# A nanobody against Sm D3, mutation by mutation

The target was small nuclear ribonucleoprotein Sm D3 from Extremaceae.

Target sequence: MTSTIGIPIKLLNEATGHLVTVEIDSGQTYRGKLIEAEDNMNCQLENINVTQRDGRVTHLDRVYIRGSHVRLFIVPDMLK

Starting nanobody sequence: QVQLVESGGGLVQAGGSLRLSCAASGFTSSILYTYWYRQAPGKEREWVAAIDMNGGSTRYADSVKGRFTISRDNAKNTVYLQMNSLKPEDTAVYYCNVITRPGDDVYAIYWGQGTQVTVSA

A model of the two together, with the target as the first chain:
């Protein structure tokens, strides 16, 4: 059962275990496996490539991202 | 260059009204859904209202039904939240949230920066 009320939270929860992209308000982009997402959009990722605004890429094993800093989530379409 | 900009927040006395705007720009794919969320100090972000951009169907949280109205102006790529009969409990930062589909296999979920609404007793 799906409603418009819960679509952003549902999409994020369904993406657990999958590769996601998270852009934060600083312009940094985190691409990694979503381990956990909270209802307030806080999330934990693993095996992350971090892309800086200038394009430089670094790697992190784990990161916790506060939902208040998230500008963009890109998640796979799990409903098809 | 994608932007969501909320505006229209402010200080208002209980019983008053405000209209919030969420202006969307730079999107290359259609916006599917637009949401308003709010976050009061020390509380978690909560859903307020939603509009399906295809067909215009709307839904509201029980706490705002009959007082708040979500609407759209597709020509301006803008969604509004008309807030009437405001209560001190409506004090929060109000956030715009949109879902788009930039490719066949993904959804993109964007958040705006928020606009402060303060309702004094």
């Amino acid at each position: 059962m799906t409603s418009t009320i819960g679509i952003p939270i549902k999409l994020l929860n369904e993406a657990t275990g999958h590769l996601v992209t998270v852009e934060i308000d600083s312009g940094q982009t985190y691409r990694g496996k979503l381990i956990e997402a909270e209802d307030n959009m806080n999330c934990q990722l693993e095996n992350i490539n971090v892309t800086q605004r200038d394009g430089r890429v670094t790697h992190l094993d784990r990161v916790y991202i506060r939902g208040s800093h998230v500008r963009l989530f890109i998640v796979p379409d799990m409903l098809k | 260059q994608v932007q969501l900009v909320e505006s229209g927040g402010g200080l208002v006395q209980a019983g008053g009204s405000l209209r919030l705007s969420c202006a969307a720009s730079g999107f290359t794919s259609s916006i599917l859904y637009t949401y308003w969320y709010r976050q009061a100090p020390g509380k978690e972000r909560e859903w307020v209202a939603a509009i399906d951009m295809n067909g215009g169907s709307t839904r509201y949280a029980d706490s705002v039904k009959g007082r708040f109205t979500i609407s759209r102006d597709n020509a301006k790529n803008t969604v509004y939240l008309q807030m009437n009969s405001l209560k001190p409990e409506d004090t929060a930062v109000y956030y715009c949230n949109v879902i788009t589909r930039p490719g066949d296999d993904v959804y993109a979920i964007y958040w705006g920066q928020g606009t402060q609404v303060t309702v004094s007793a």

Every structure and outcome described here was predicted by computation, and none was measured.

## Round 1: Y33F + D105Y

In the sequentially numbered nanobody, Tyr33 of CDR1 grazed the target's Ile7, while Asp105 of CDR3 shared a main-chain hydrogen bond with target Asp77. The double mutant ranked far lower than its parent and was discarded. It could not be placed reliably on the target, so contacts offered no explanation.

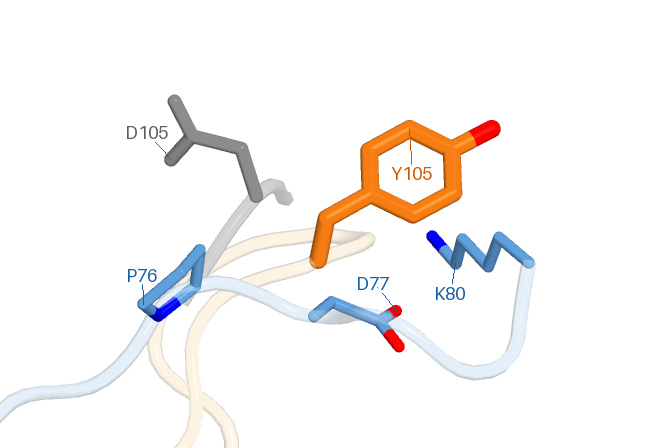
D105Y overlaid on the parent's pose near target Pro76, Asp77 and Lys80, with the old side chain gray, the new one orange and target residues blue. These views use one predicted model apiece and draw its polar contacts as dashes; the text counts only contacts that most of the models share.

## Round 2: R101Y + Y107P

In CDR3, Arg101 formed a salt bridge with target Asp77. Tyr107 lay against target Leu11 and Asp77 and paired its backbone with that of Val75. Replacing both brought a large predicted loss, and no dependable pose emerged. Tyrosine lacks the positive charge and proline the backbone NH, so either mutation may have removed an anchor.

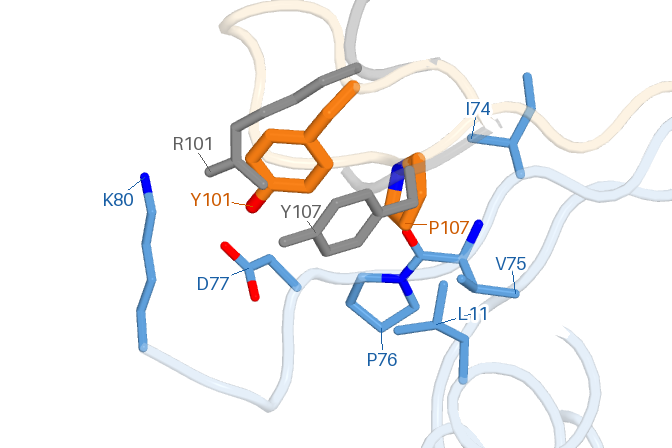
R101Y + Y107P overlaid on the parent's pose beside target Leu11, Val75 and Asp77.

## Round 3: R101E + V106Y

Arg101 bridged to target Asp77 but also lay near the target's positive Lys80, while Val106 of CDR3 touched the target strand at Ile74 and Val75. This pair was computed to be unfavorable.

Tyr106 met target Ile74 and Pro76, Glu101 sat near Asp77, and binder Asp104 lost its hydrogen bond to Lys80. Trading a salt bridge for repulsion between carboxylates was a likely cause.

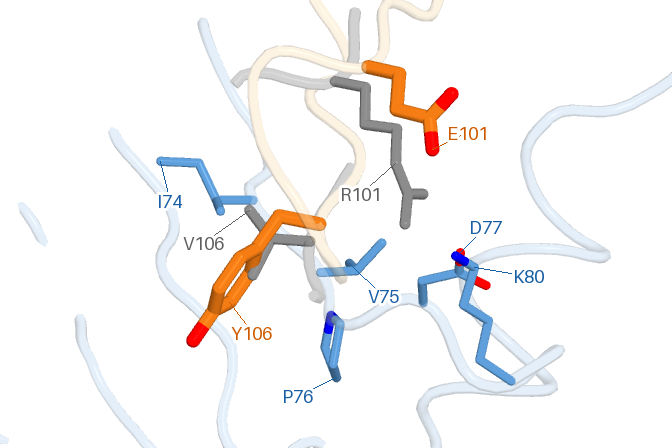
R101E + V106Y with target Ile74, Pro76, Asp77 and Lys80.

## Round 4: Y110K

Tyr110, at the end of CDR3, rested on Leu72 of the target strand. With lysine there the design ranked higher and became the parent sequence. Lys110 kept the Leu72 contact, presumably through its methylene groups, and binder Ile109 gained contact with target Met41. A slimmer, more flexible side chain may have helped its neighbor settle.

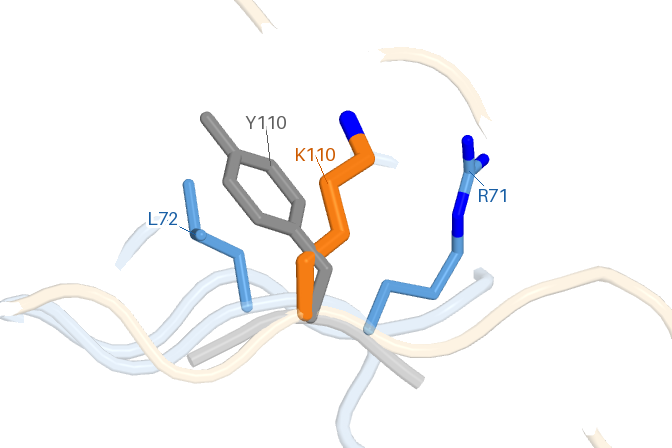
Y110K beside target Arg71 and Leu72.

## Round 5: Y33T + S57R

In the new parent sequence, Tyr33 leaned on the target's helical Ile5, which Ser57 of CDR2 only brushed. The variant ranked much worse. Thr33 scarcely reached Ile5, and Arg57 found no lasting partner. Losing the ring probably weakened packing on the helix, although the arginine's effect could not be separated.

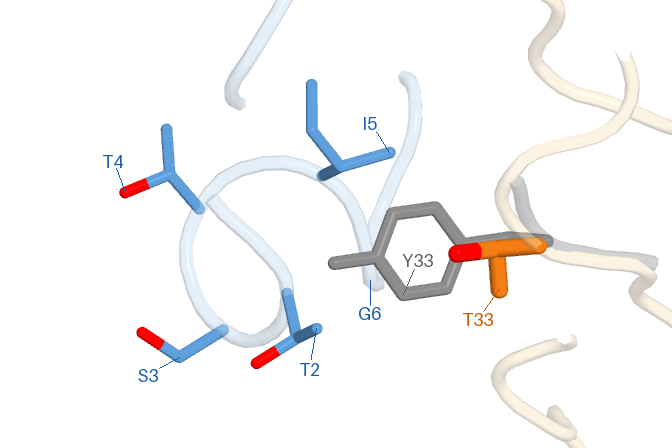
Y33T with target residues Thr2 through Gly6.

## Round 6: D104E

Asp104 of CDR3 made only glancing contact with target Asp77. Lengthening it by a methylene gave a predicted loss. Glu104 remained just as peripheral, while framework Glu44 and Trp111 gained contacts with target Asn40 and Val70, respectively. These changes did not explain the decline.

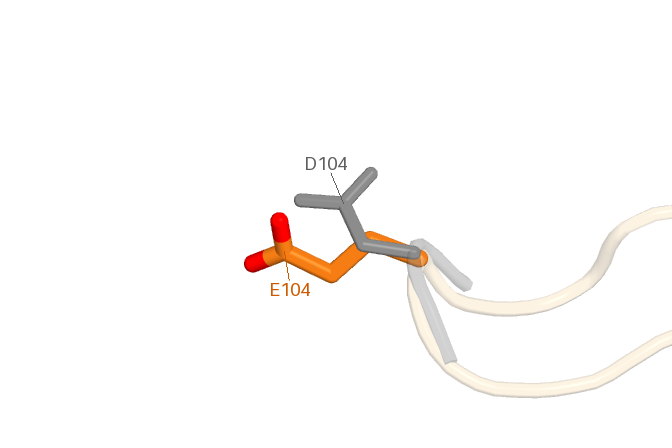
D104E, with no target residue near enough to be drawn.

## Round 7: Y33F + Y35L

Tyr33 contacted target Ile5. Tyr35, also in CDR1, lay against target Gly6 and Pro8 and hydrogen-bonded to the Gly6 backbone. The combination was computed to be strongly unfavorable.

Phe33 shifted to target Thr4 and Ile7, Leu35 hardly reached Pro8, and binder Arg59 left Ile5. Leucine has neither tyrosine's reach nor its hydroxyl, which plausibly contributed.

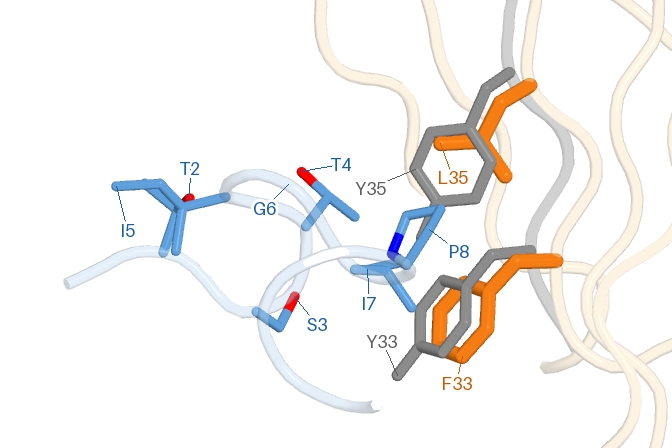
Y33F + Y35L along target residues Thr2 through Pro8.

## Round 8: A108D + I109L

In CDR3, Ala108 skimmed target Leu72, Phe73 and Ile74. Ile109 nestled among target Pro8, Leu11, Met41 and Phe73, pairing with the Phe73 backbone. The mutant ranked far below the parent sequence.

It adopted a different pose, with Leu109 on target Leu72 and Asp108 lacking a consistent contact. A charge beside nonpolar residues, altered branching at position 109, or both may have upset the strand pairing.

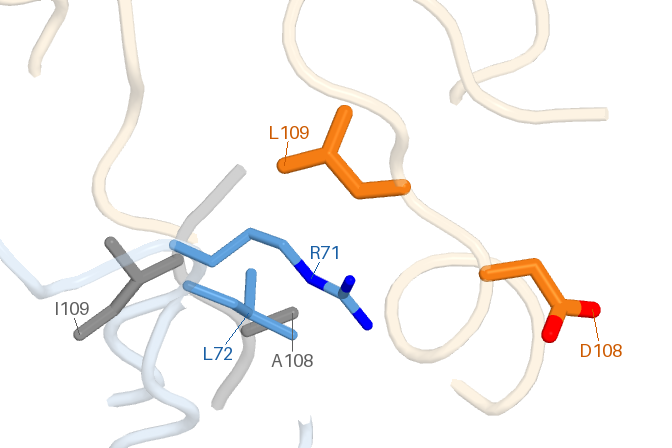
A108D + I109L near target Arg71 and Leu72, with the parent overlaid on the variant's pose.

## Round 9: D105E

Asp105 was linked to target Asp77 through their backbones. Glutamate here produced a large predicted loss. The hydrogen bond survived, though binder Arg59 lost contact with target Ile5. Nothing in the local contacts accounted for so large an effect.

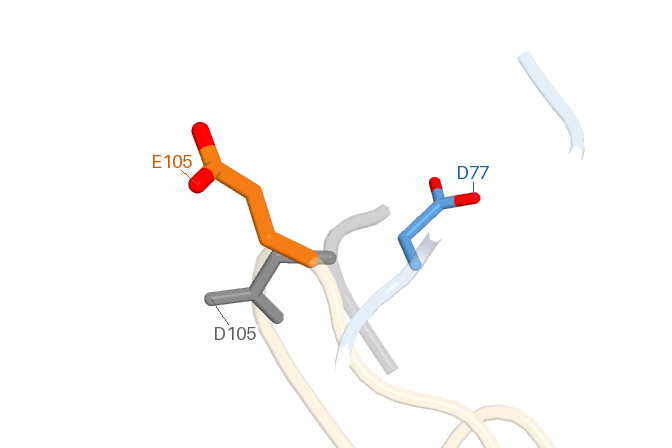
D105E beside target Asp77.

## Round 10: K110Q

Lys110 lay against target Leu72. Glutamine left the ranking essentially unchanged, and lysine was retained. Gln110 made the same contact, and binder Trp111 added one with target Phe73. A positive charge therefore seemed unnecessary here.

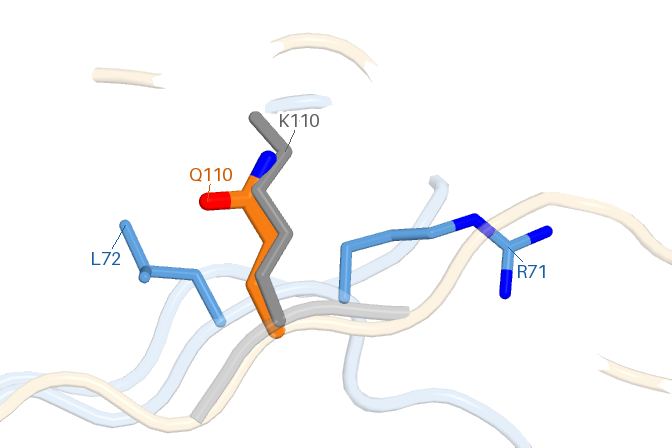
K110Q beside target Arg71 and Leu72.

## Round 11: R101L + Y107W

Arg101 supplied the salt bridge to target Asp77, while Tyr107 touched target Leu11 and Asp77 and bonded to the Val75 backbone. This variant ranked far worse, and its placement was uncertain. Leucine could not form the ion pair and tryptophan may have been too bulky, but neither was tested alone.

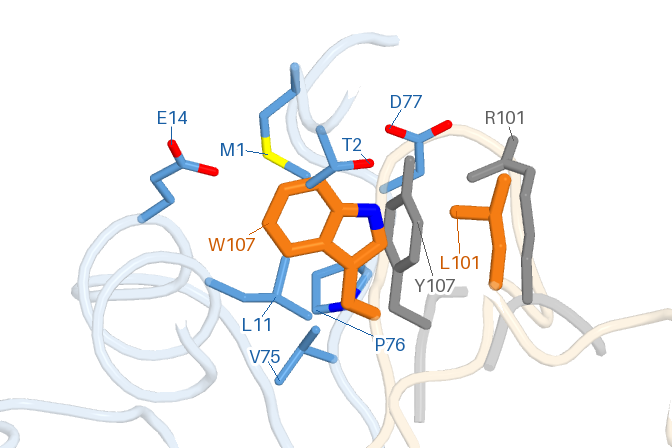
R101L + Y107W overlaid on the parent's pose near target Leu11, Val75 and Asp77.

## Round 12: R101K + V106Y

Arg101 paired with target Asp77, and Val106 rested on target Ile74. The result was a predicted gain, and both mutations entered the parent sequence.

Lys101 preserved the salt bridge, Tyr106 stayed on Ile74, and binder Glu44 reached target Asn40. Tyr106 had also accompanied Glu101 in the loss of round 3, which suggested that the charge at position 101 mattered, although the two variants also differed at position 110.

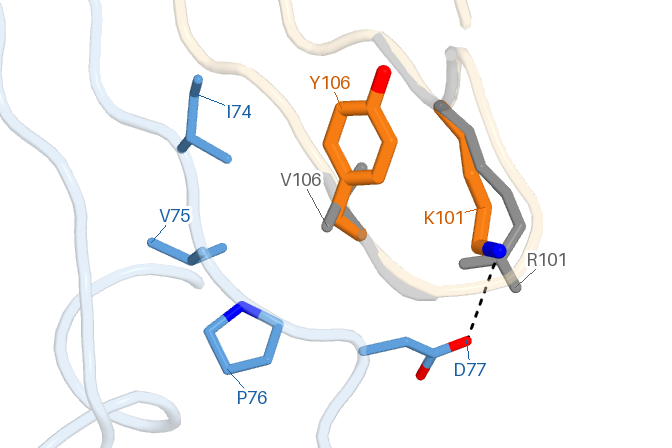
R101K + V106Y along target residues Ile74 through Asp77.

## Round 13: N97R

Asn97, at the base of CDR3, lightly touched target Pro8. Arginine was computed to be highly unfavorable.

Arg97 formed a salt bridge with target Asp39 and a hydrogen bond to its backbone. However, binder Tyr33 moved from target Ile5 to Ile7, and binder Tyr35 and Glu44 lost their packing on Gly6 and Asn40, respectively. Accommodating the long side chain may have cost more than its bonds returned.

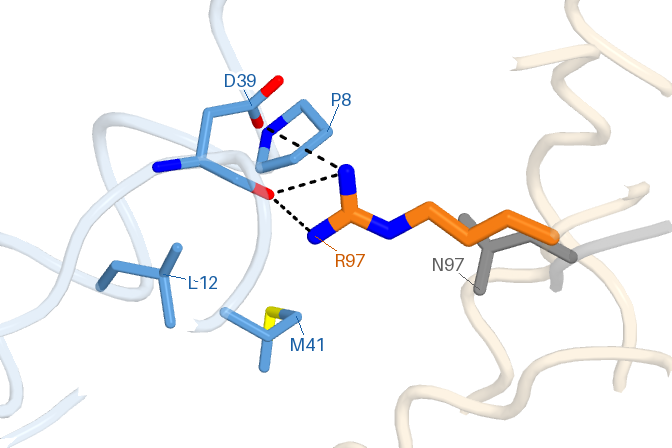
N97R among target Pro8, Leu12, Asp39 and Met41.

## Round 14: I99V + T100S

Ile99 of CDR3 contacted the target helix at Pro8 and Leu11, whereas Thr100 had no persistent partner on the target. Trimming a carbon from each gave a large predicted gain, and both mutations were carried forward.

Val99 kept only Pro8, and Ser100 remained unengaged. Binder Tyr33 moved from target Ile5 to Thr4 and Ile7, Tyr35 gained a hydrogen bond to the Thr4 backbone, and the packing on target Gly6 and Asn40 disappeared. Round 13 had shared several of these shifts but not the new Thr4 contacts, so the smaller residues perhaps let the helix seat better against CDR1.

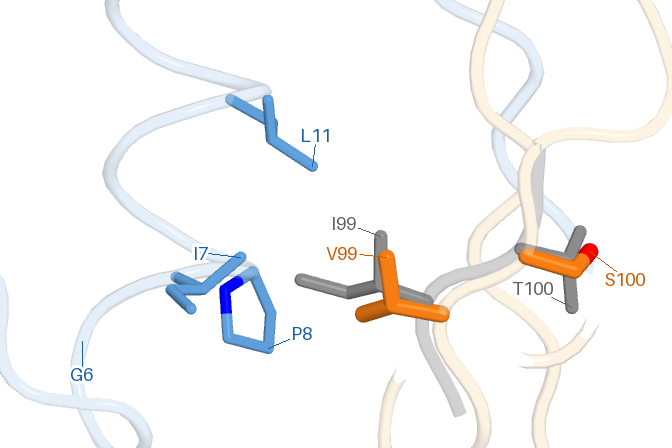
I99V + T100S near target Gly6, Ile7, Pro8 and Leu11.

## Round 15: K110I

Lys110 still rested on target Leu72. The isoleucine variant ranked about level with the parent sequence and was not adopted. Ile110 maintained the contact, and binder Val99 added target Ile7. Greater hydrophobicity apparently offered no advantage here.

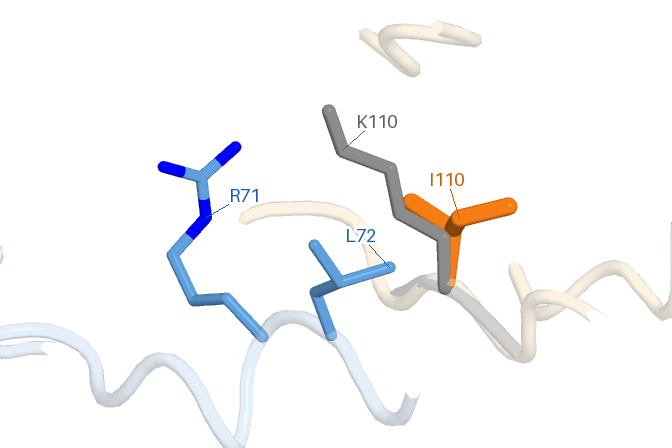
K110I beside target Arg71 and Leu72.

## Round 16: D104E

In this parent sequence, Asp104 made a backbone hydrogen bond to target Lys80. The mutation was computed to be roughly neutral, and aspartate stayed. Glu104 lost that bond and merely grazed target Asp77, suggesting that the bond contributed little. The same mutation had ranked lower in round 6, so its effect appeared to depend on the surrounding sequence.

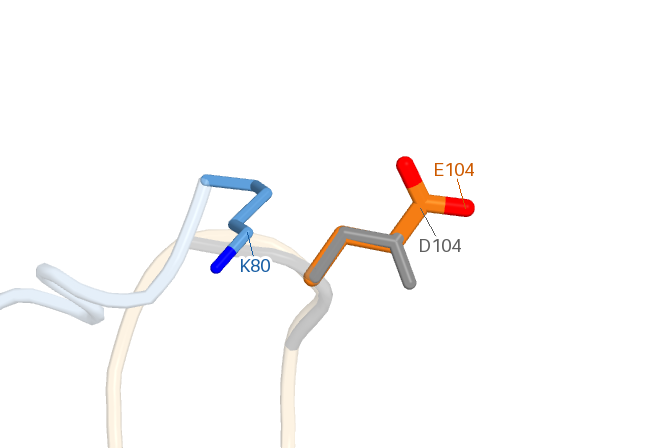
D104E beside target Lys80.

## The final design

The best design came from round 14. It carried I99V + T100S + R101K + V106Y + Y110K, ranked far higher than the start and had a confidently predicted interface.

Final sequence: QVQLVESGGGLVQAGGSLRLSCAASGFTSSILYTYWYRQAPGKEREWVAAIDMNGGSTRYADSVKGRFTISRDNAKNTVYLQMNSLKPEDTAVYYCNVVSKPGDDYYAIKWGQGTQVTVSA

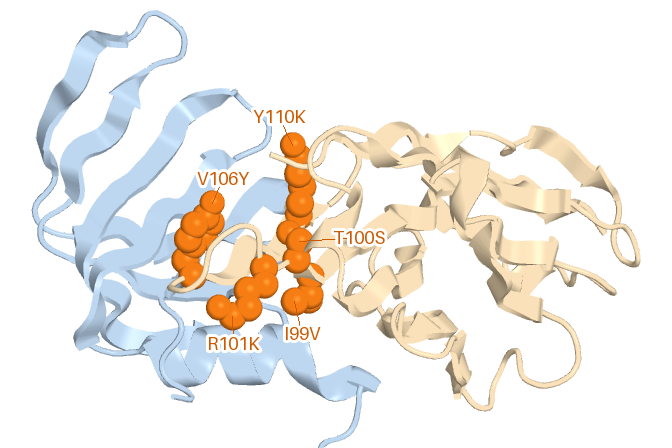
The final complex, with the target pale blue, the binder pale orange and side chains that differ from the start as orange spheres.

## What Sm D3 wanted from a binder

The predictions favored a CDR3 running alongside the target's strand, with the backbones of binder residues 105, 107, 109 and 111 bonded to target Asp77, Val75, Phe73 and Arg71, respectively. The best design kept Asp105, Tyr107, a small Ala108 and a branched, nonpolar Ile109. A positive residue at binder position 101, arginine or lysine, complemented target Asp77. Valine or tyrosine at 106 could cover target Ile74. At 110, lysine ranked above tyrosine, and glutamine and isoleucine each roughly matched lysine.

Against the target's N-terminal helix, the favored binder surface combined aromatic Tyr33, Tyr35 and Trp47 with the compact pair Val99 and Ser100, of which only the valine touched the target.

The predictions argued against glutamate at binder position 105 and arginine at 97, despite the latter's added salt bridge, and glutamate at 104 offered no benefit. On the less direct evidence of paired mutations, they also disfavored removing the positive charge at 101, replacing Tyr33, Tyr35 or Tyr107, and disturbing Ala108 and Ile109.